Designing a minibinder against a Bradyrhizobium cupin domain

The edge of a β-strand offers backbone groups that need hydrogen-bond partners, while the face of a sheet offers side chains that can be shielded from water. This site, on a cupin domain-containing protein from Bradyrhizobium, presented both, with charged residues around the rim. A binder had to fit them all at once.

Target sequence: MKFAYLGSVIMLLAAPLRAGENGIVEKPILSTSTTAIDQPLVLSLDDPQVTVSVYEIRPGTVLPEHQHKYPRYGYVLSGQLRVTYTATGRSDVYGPGDFVVEAIERWHTGRAEGLEPVKLLVIDQVERGQKNIDIRK

Starting binder, 74 residues: MKVTKEVEFYLIFNEEEIGEKARAKSEEEANKALKLLPGNKLRIEVQAKLIEDGDDEYLAVKFIAEIISEEEEE

Predicted starting complex, target first:
């Protein structure tokens, strides 16, 4: 049984790339055309609006069950956020430096885990004037 | 699905640019780009990366919006 190692490198090339010229370094986080649960990232907007917000969630808070009708993108600035999808029980955890394309029209809950507040930079792509959160009643 | 036109734009943030005024500026730039495509069915590709430039660090979020042909997407 000794092998095999093969090395199909698969091109792990990832490169821990060296800092670029002139000291500029680019570190990719995410490149996708789908949401965190693999839905196509597609929308139709008559009067588009992008809004950018910062949210802070106290440690231990459990957000009410909610969903988003429009695309929402999150970047975790601090803390640990657990997202649990109601229908499937799937749970994902996001920490500082993680970027998430949130699920569209899927009920989920969020929990701020750990001892630090969860701080999120949030980008919404909506119809002008519309909110992008629907709380389950 | 058939792509007939693409528009791309960026949102750039650092800790000094996360305040409300700086966020409104990023919103304005993005919204200008989106006005070129109103009323279209769009497929979005998003690319997020960190850029370190000396002592400065930025989050750059690039959006590529592709117009999807109306008749052939069905």
């Amino acid at each position: 049984m000794k092998f095999a190692y093969l090395g199909s490198v698969i091109m792990l090339l990832a490169a821990p790339l060296r800092a670029g010229e002139n000291g500029i370094v680019e570190k990719p986080i995410l490149s996708t055309s789908t949401t965190a649960i693999d839905q196509p990232l597609v929308l139709s907007l008559d009067d588009p609006q992008v809004t950018v917000s910062v949210y802070e969630i106290r440690p231990g808070t459990v957000l009410p069950e909610h969903q988003h009708k429009y695309p929402r993108y999150g970047y975790v600035l601090s803390g640990q956020l657990r997202v649990t999808y109601t229908a499937t029980g799937r749970s994902d955890v996001y920490g500082p430096g993680d970027f998430v394309v949130e699920a569209i029209e899927r009920w989920h809950t969020g929990r701020a885990e750990g001892l630090e507040p969860v701080k999120l930079l949030v980008i919404d792509q909506v119809e002008r004037g519309q909110k992008n959160i629907d709380i389950r009643k | 699905m058939k792509v007939t036109k693409e528009v791309e734009f960026y949102l750039i943030f650092n800790e000094e640019e996360i305040g409300e005024k700086a966020r409104a500026k990023s919103e304005e730039e993005a919204n200008k780009a989106l006005k070129l495509l109103p009323g279209n069915k769009l497929r979005i590709e998003v690319q997020a990366k960190l850029i370190e430039d000396g002592d400065d660090e930025y989050l750059a979020v690039k959006f590529i919006a592709e117009i999807i042909s109306e008749e052939e997407e069905e």

The binder's second strand paired with the target backbone along Val25–Thr32 and Leu41–Leu43. Its helix lay along target Asp47–Val54, and its first and third strands covered aromatic and aliphatic side chains. Every structure and binding change described here came from computation, and none was observed in an experiment. All substitutions were in the binder, each made on the best design so far.

Step 1. The substitution p.Leu11Tyr replaced a first-strand leucine that rested against target Ile123. Predicted affinity was essentially unchanged. Tyrosine kept that contact, so the larger ring apparently fitted without adding much, and it was not retained.

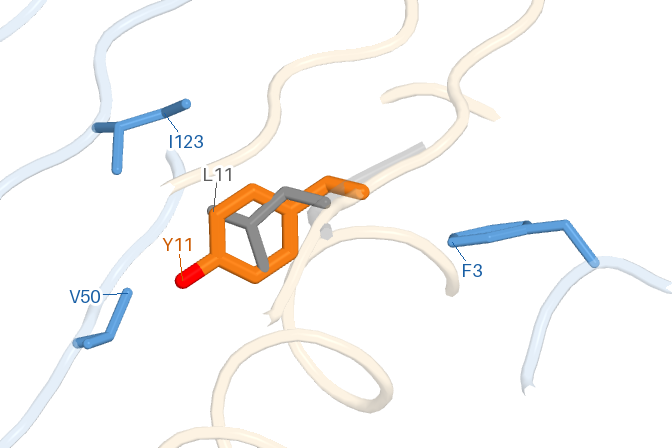
The p.Leu11Tyr substitution near target Val50 and Ile123, with the old binder laid onto the new pose (old side chain gray, new orange, target blue). Dashes in these pictures mark polar contacts in a single prediction; a bond that most other predictions lack is treated as absent in the text.

Step 2. In p.Gln47Tyr/p.Leu59Ile, the second-strand glutamine had touched target Ser31 and the third-strand leucine target Tyr75. The modelled interaction stayed about as strong. Both replacements kept the same partners, suggesting a like-for-like exchange, and neither was carried forward.

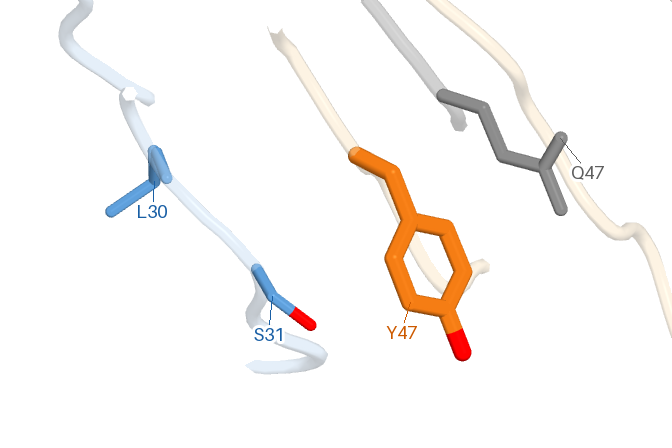
The p.Gln47Tyr substitution beside target Leu30 and Ser31.

Step 3. Next, p.Leu59Glu put an acid in place of the leucine against target Tyr75. The predicted effect was strongly negative, and the variant was discarded. No reliable binding arrangement emerged. A carboxylate is costly to strip of water, which probably made it unsuitable where leucine and isoleucine had both fitted.

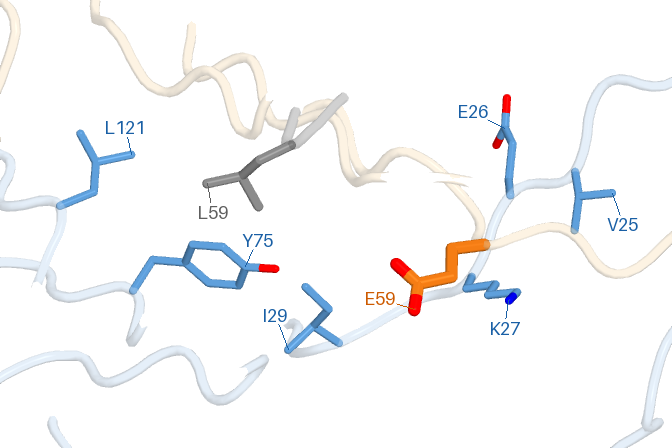
The p.Leu59Glu variant laid onto the earlier pose, near target Ile29, Tyr75 and Leu121.

Step 4. On the second strand, p.Arg43Leu removed an arginine that leaned on target Val42. The modelled interface deteriorated sharply, and arginine stayed. The variant could not be placed with confidence. The old contact did not explain this, since leucine would ordinarily suit a valine neighbour.

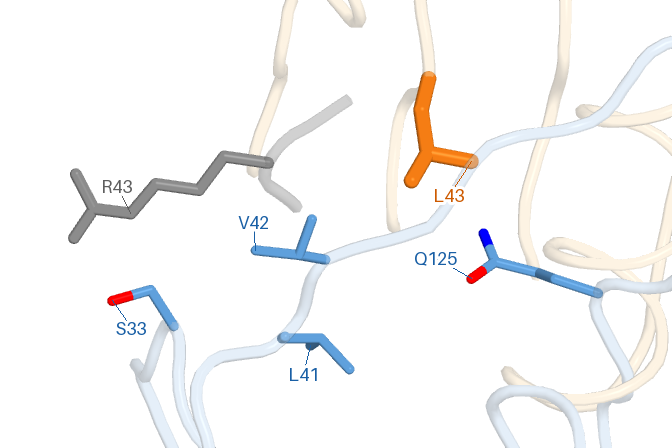
The p.Arg43Leu variant laid onto the earlier pose, near target Leu41 and Val42.

Step 5. In the helix, p.Asn31Asp altered an asparagine that touched target Gln49 and hydrogen-bonded to the Val50 backbone. Predicted affinity fell steeply, leaving the starting design ahead. There was no trustworthy complex to inspect. Aspartate's side chain normally cannot donate a hydrogen bond, and its charge may also have been unwelcome near target Asp47.

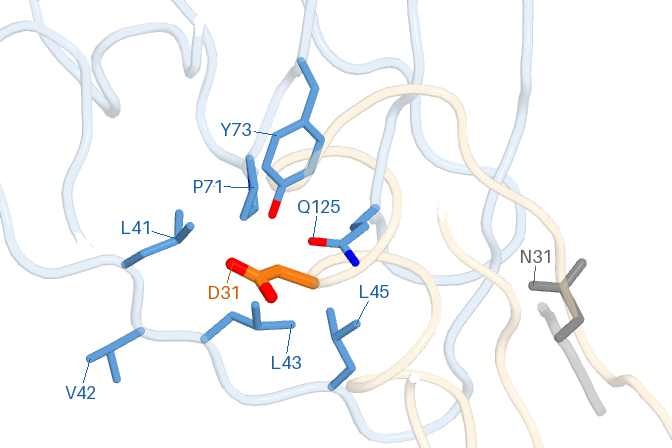
The p.Asn31Asp variant laid onto the earlier pose, with target Leu43, Leu45 and Tyr73 among the residues drawn.

Step 6. With p.Asn31Ser, the same asparagine beside target Gln49 and Val50 became a smaller, neutral residue. The modelled interaction got stronger, making this the best design so far. Serine gave up Gln49 but kept the bond to the Val50 backbone, while binder Lys35 gained contact with target Pro48 and binder Asn40 bonded to target Ser44. A compact hydrogen-bond donor may have let the helix settle more comfortably.

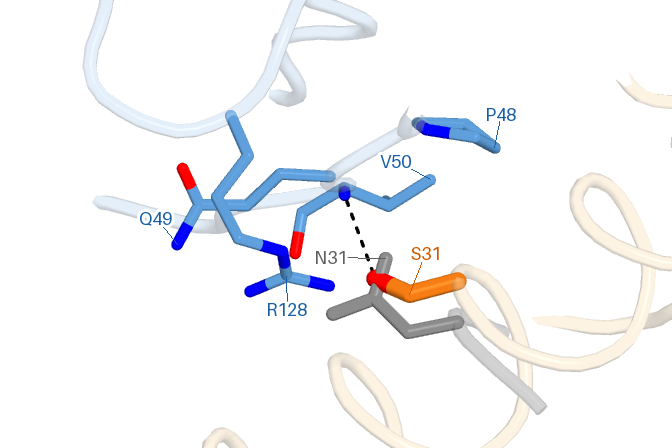
The p.Asn31Ser substitution beside target Pro48, Gln49 and Val50.

Step 7. The substitution p.Ser26Leu enlarged a helix residue that had no consistent contact with the target. The predicted effect was neutral. Leucine found no lasting partner either, so its added nonpolar surface presumably went unused, and serine remained.

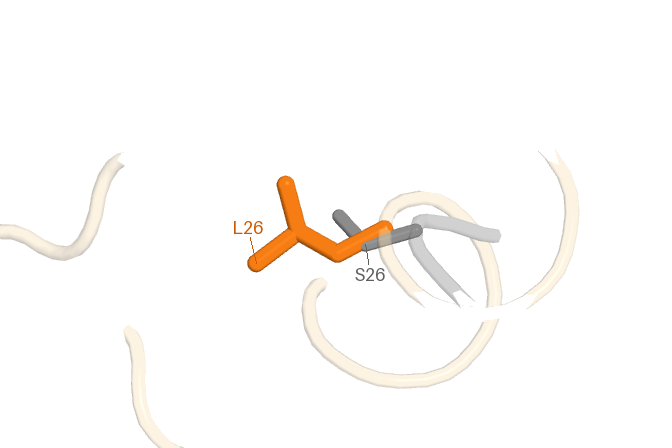
The p.Ser26Leu substitution, with no target residue close enough to draw.

Step 8. Through p.Glu45Gln, a second-strand glutamate hydrogen-bonded to target Ser31 lost its charge. Predicted affinity held level, and the best design so far stood. Glutamine preserved the bond, implying that this hydroxyl partner did not require an acid.

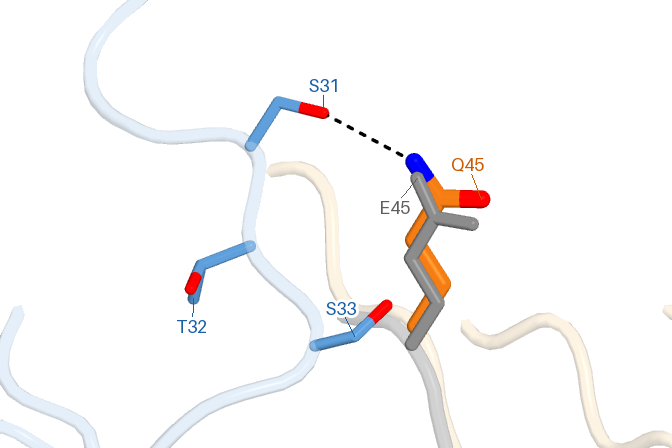
The p.Glu45Gln substitution beside target Ser31, Thr32 and Ser33.

Step 9. Farther along that strand, p.Leu50Ile changed a residue whose backbone paired with target Lys27. The variant was comparable by the score and was set aside. Isoleucine maintained the pairing and touched target Ile29. Its β-branched shape generally suits strands, but here that brought no clear advantage.

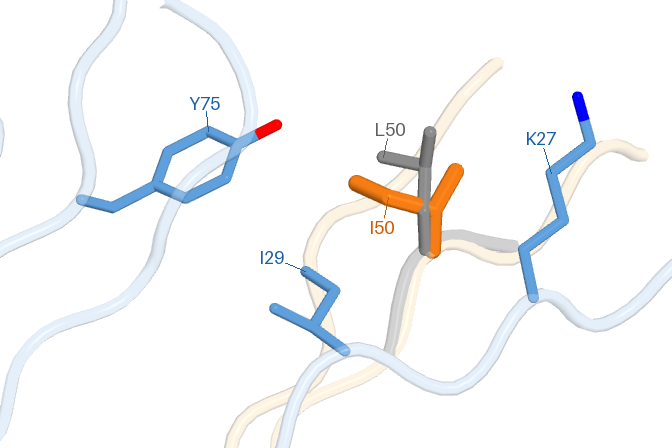
The p.Leu50Ile substitution among target Lys27, Ile29 and Tyr75.

Step 10. The substitution p.Leu50Glu brought an acid to that same position opposite target Lys27. The modelled interface neither improved nor deteriorated, so leucine stayed. Glutamate kept the backbone pairing, touched target Ile29, hydrogen-bonded to Tyr75 and formed a salt bridge with Lys27. However, binder Glu52 lost its own bridge to that lysine, so one ion pair may simply have replaced another.

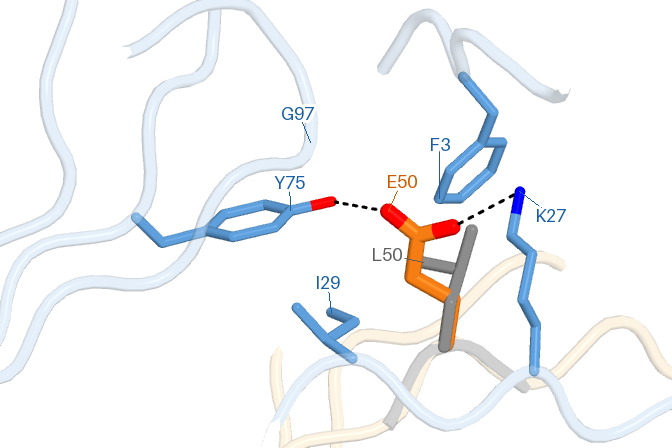
The p.Leu50Glu substitution among target Lys27, Ile29 and Tyr75.

Step 11. Near the start of the second strand, p.Leu42Tyr replaced a leucine whose backbone bonded to target Leu43. Predicted affinity hardly moved, and the substitution was dropped. Tyrosine kept that bond and lay against target Leu43 and Leu45. In the adjoining binder loop, Asn40 took over the Leu45 backbone bond from Gly39 and exchanged target Ser44 for Asp46, so gains and losses may have balanced.

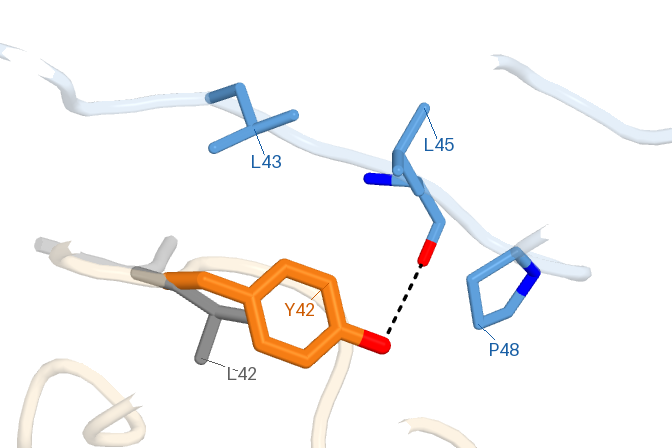
The p.Leu42Tyr substitution near target Leu43, Leu45 and Pro48.

Step 12. The pair p.Asn40Asp/p.Glu45Gln changed the loop asparagine linked to target Ser44 and the glutamate bonded to target Ser31. The modelled interaction got weaker, and neither was kept. Gln45 held its bond, but Asp40 only grazed target Leu43 and Ser44, and binder Gly39 lost its backbone bond to Leu45. Because p.Glu45Gln alone had been neutral, aspartate was the likelier cause, perhaps through repulsion from target Asp46 and Asp47.

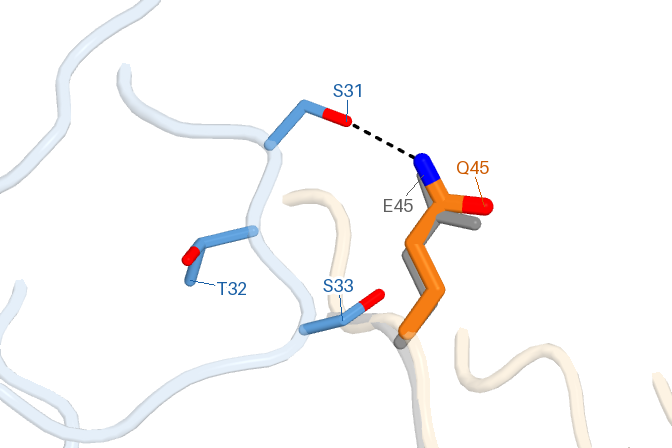
The p.Glu45Gln substitution of this pair, beside target Ser31, Thr32 and Ser33.

Step 13. In p.Ala30Gly/p.Leu50Ile, the helix alanine had rested on target Val50, and the leucine's backbone had paired with target Lys27. The predicted effect was positive, and both substitutions were carried forward. Gly30 made little contact with Val50, while Ile50 kept the pairing and reached target Ile29. Binder Arg23, Leu34 and Ala48 gained contacts with target Ser53, Gln125 and Ile29, respectively. Since p.Leu50Ile alone had been neutral, removing the methyl group may have let the helix reseat, although glycine was never tested separately.

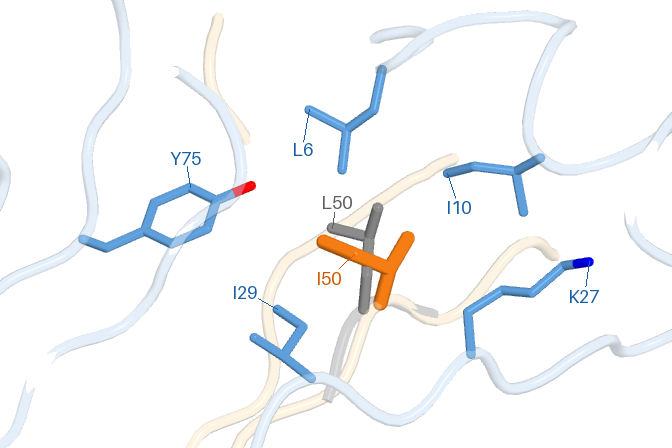
The p.Leu50Ile substitution of this pair, among target Lys27, Ile29 and Tyr75.

Step 14. The substitution p.Glu15Val replaced a loop glutamate lying against target Leu77. Predicted affinity rose, and valine joined the best design so far. It only brushed target Tyr75 and Leu77; binder Ile50 gained contact with Tyr75, while binder Phe13 and Val61 lost Ile123. These contacts did not clearly explain the gain, which may have come from removing a charge beside a nonpolar patch.

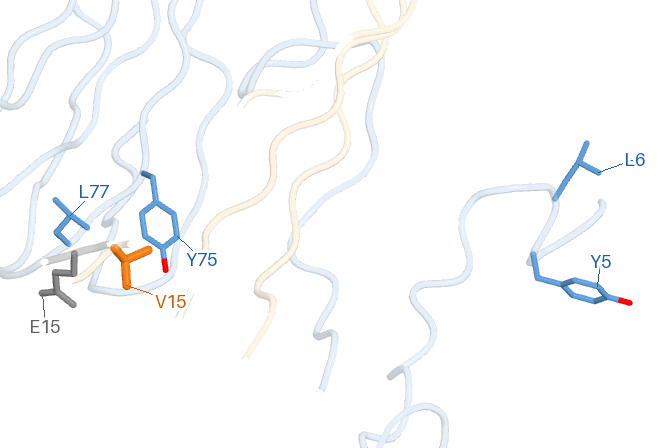
The p.Glu15Val substitution near target Tyr75 and Leu77.

Step 15. Back in the helix, p.Arg23Glu reversed the charge of a residue spanning target Val52 and Ser53. The variant was inferior by the score and was not adopted. Glutamate kept only Val52, and binder Leu34 lost target Gln125, though some contacts appeared elsewhere. The shorter, acidic side chain probably covered this strand less well.

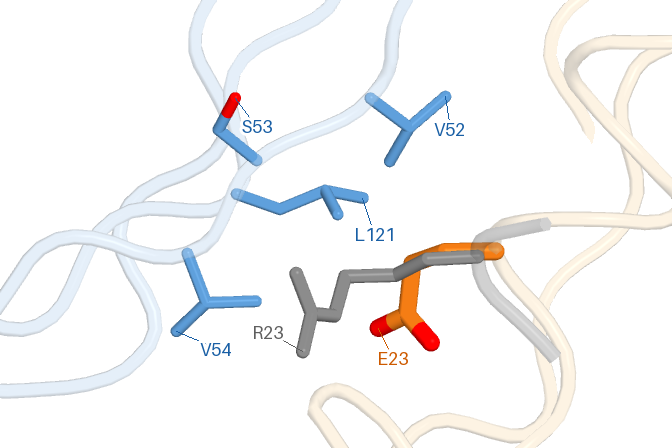
The p.Arg23Glu substitution near target Val52, Ser53 and Val54.

Step 16. With p.Arg23Met/p.Ser26Leu, the arginine over target Val52 and Ser53 changed alongside a serine that by now skimmed target Val50 and Val52. The modelled interaction was much the same, and the pair was left out. Methionine retained both of arginine's partners, whereas leucine again found none. This suggested that reach mattered more than positive charge at binder position 23.

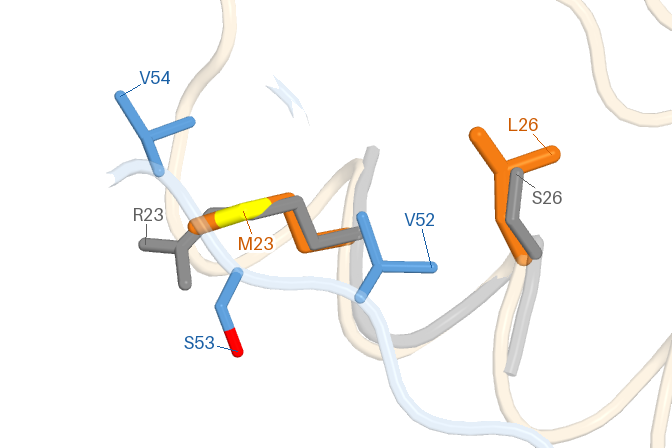
The p.Arg23Met/p.Ser26Leu substitutions, with target Val52, Ser53 and Val54.

Step 17. The substitution p.Leu42Ile revisited the residue whose backbone bonded to target Leu43. The predicted effect was negligible, so leucine remained. Isoleucine kept the bond and added side-chain contact with Leu43. As with tyrosine, the backbone pairing seemed to count for more than the side chain.

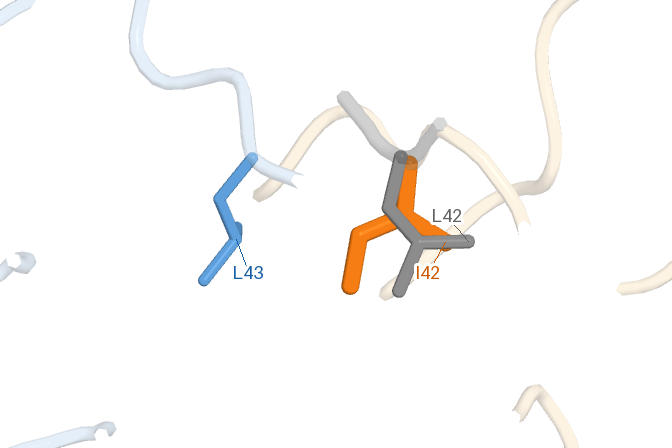
The p.Leu42Ile substitution beside target Leu43.

The best design overall came from step 14 and carried p.Glu15Val/p.Ala30Gly/p.Asn31Ser/p.Leu50Ile. It was far superior to the start by the score, and its interface was predicted with confidence.

Final binder: MKVTKEVEFYLIFNVEEIGEKARAKSEEEGSKALKLLPGNKLRIEVQAKIIEDGDDEYLAVKFIAEIISEEEEE

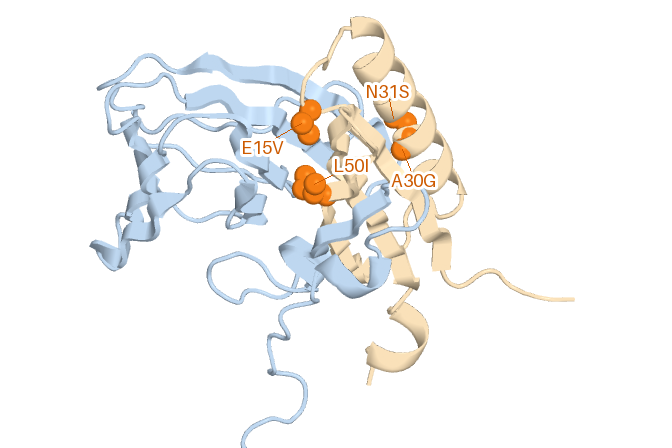
The whole final complex, with the target pale blue, the binder pale orange and side chains that differ from the start as orange spheres.

For this target, the predictions favored backbone pairing through binder positions 42, 44, 46, 48, 50 and 52, supported by nonpolar side chains. In the final model, binder Leu11, Phe13 and Ile18 covered target Val52, Leu77, Leu121 and Ile123, while binder Val46, Leu59, Val61 and Phe63 covered target Tyr73, Tyr75 and Phe99. Binder Lys49 and Glu52 formed salt bridges with target Glu26 and Lys27. Many of these positions were never varied, so their roles rested on modelled contacts alone.

Among the positions tested, the predictions favored a small, neutral hydrogen-bond donor at binder 31, glycine at 30 together with isoleucine at 50, and valine over glutamate at 15. They supported keeping a long side chain at 23, an aliphatic one at 59, asparagine at 40 and arginine rather than leucine at 43. Extra bulk at 11, 26 or 42 offered no clear predicted benefit. The main thing to avoid was a new acid at 23, 31, 59 or probably 40, although one was tolerated at 50, where target Lys27 could pair with it.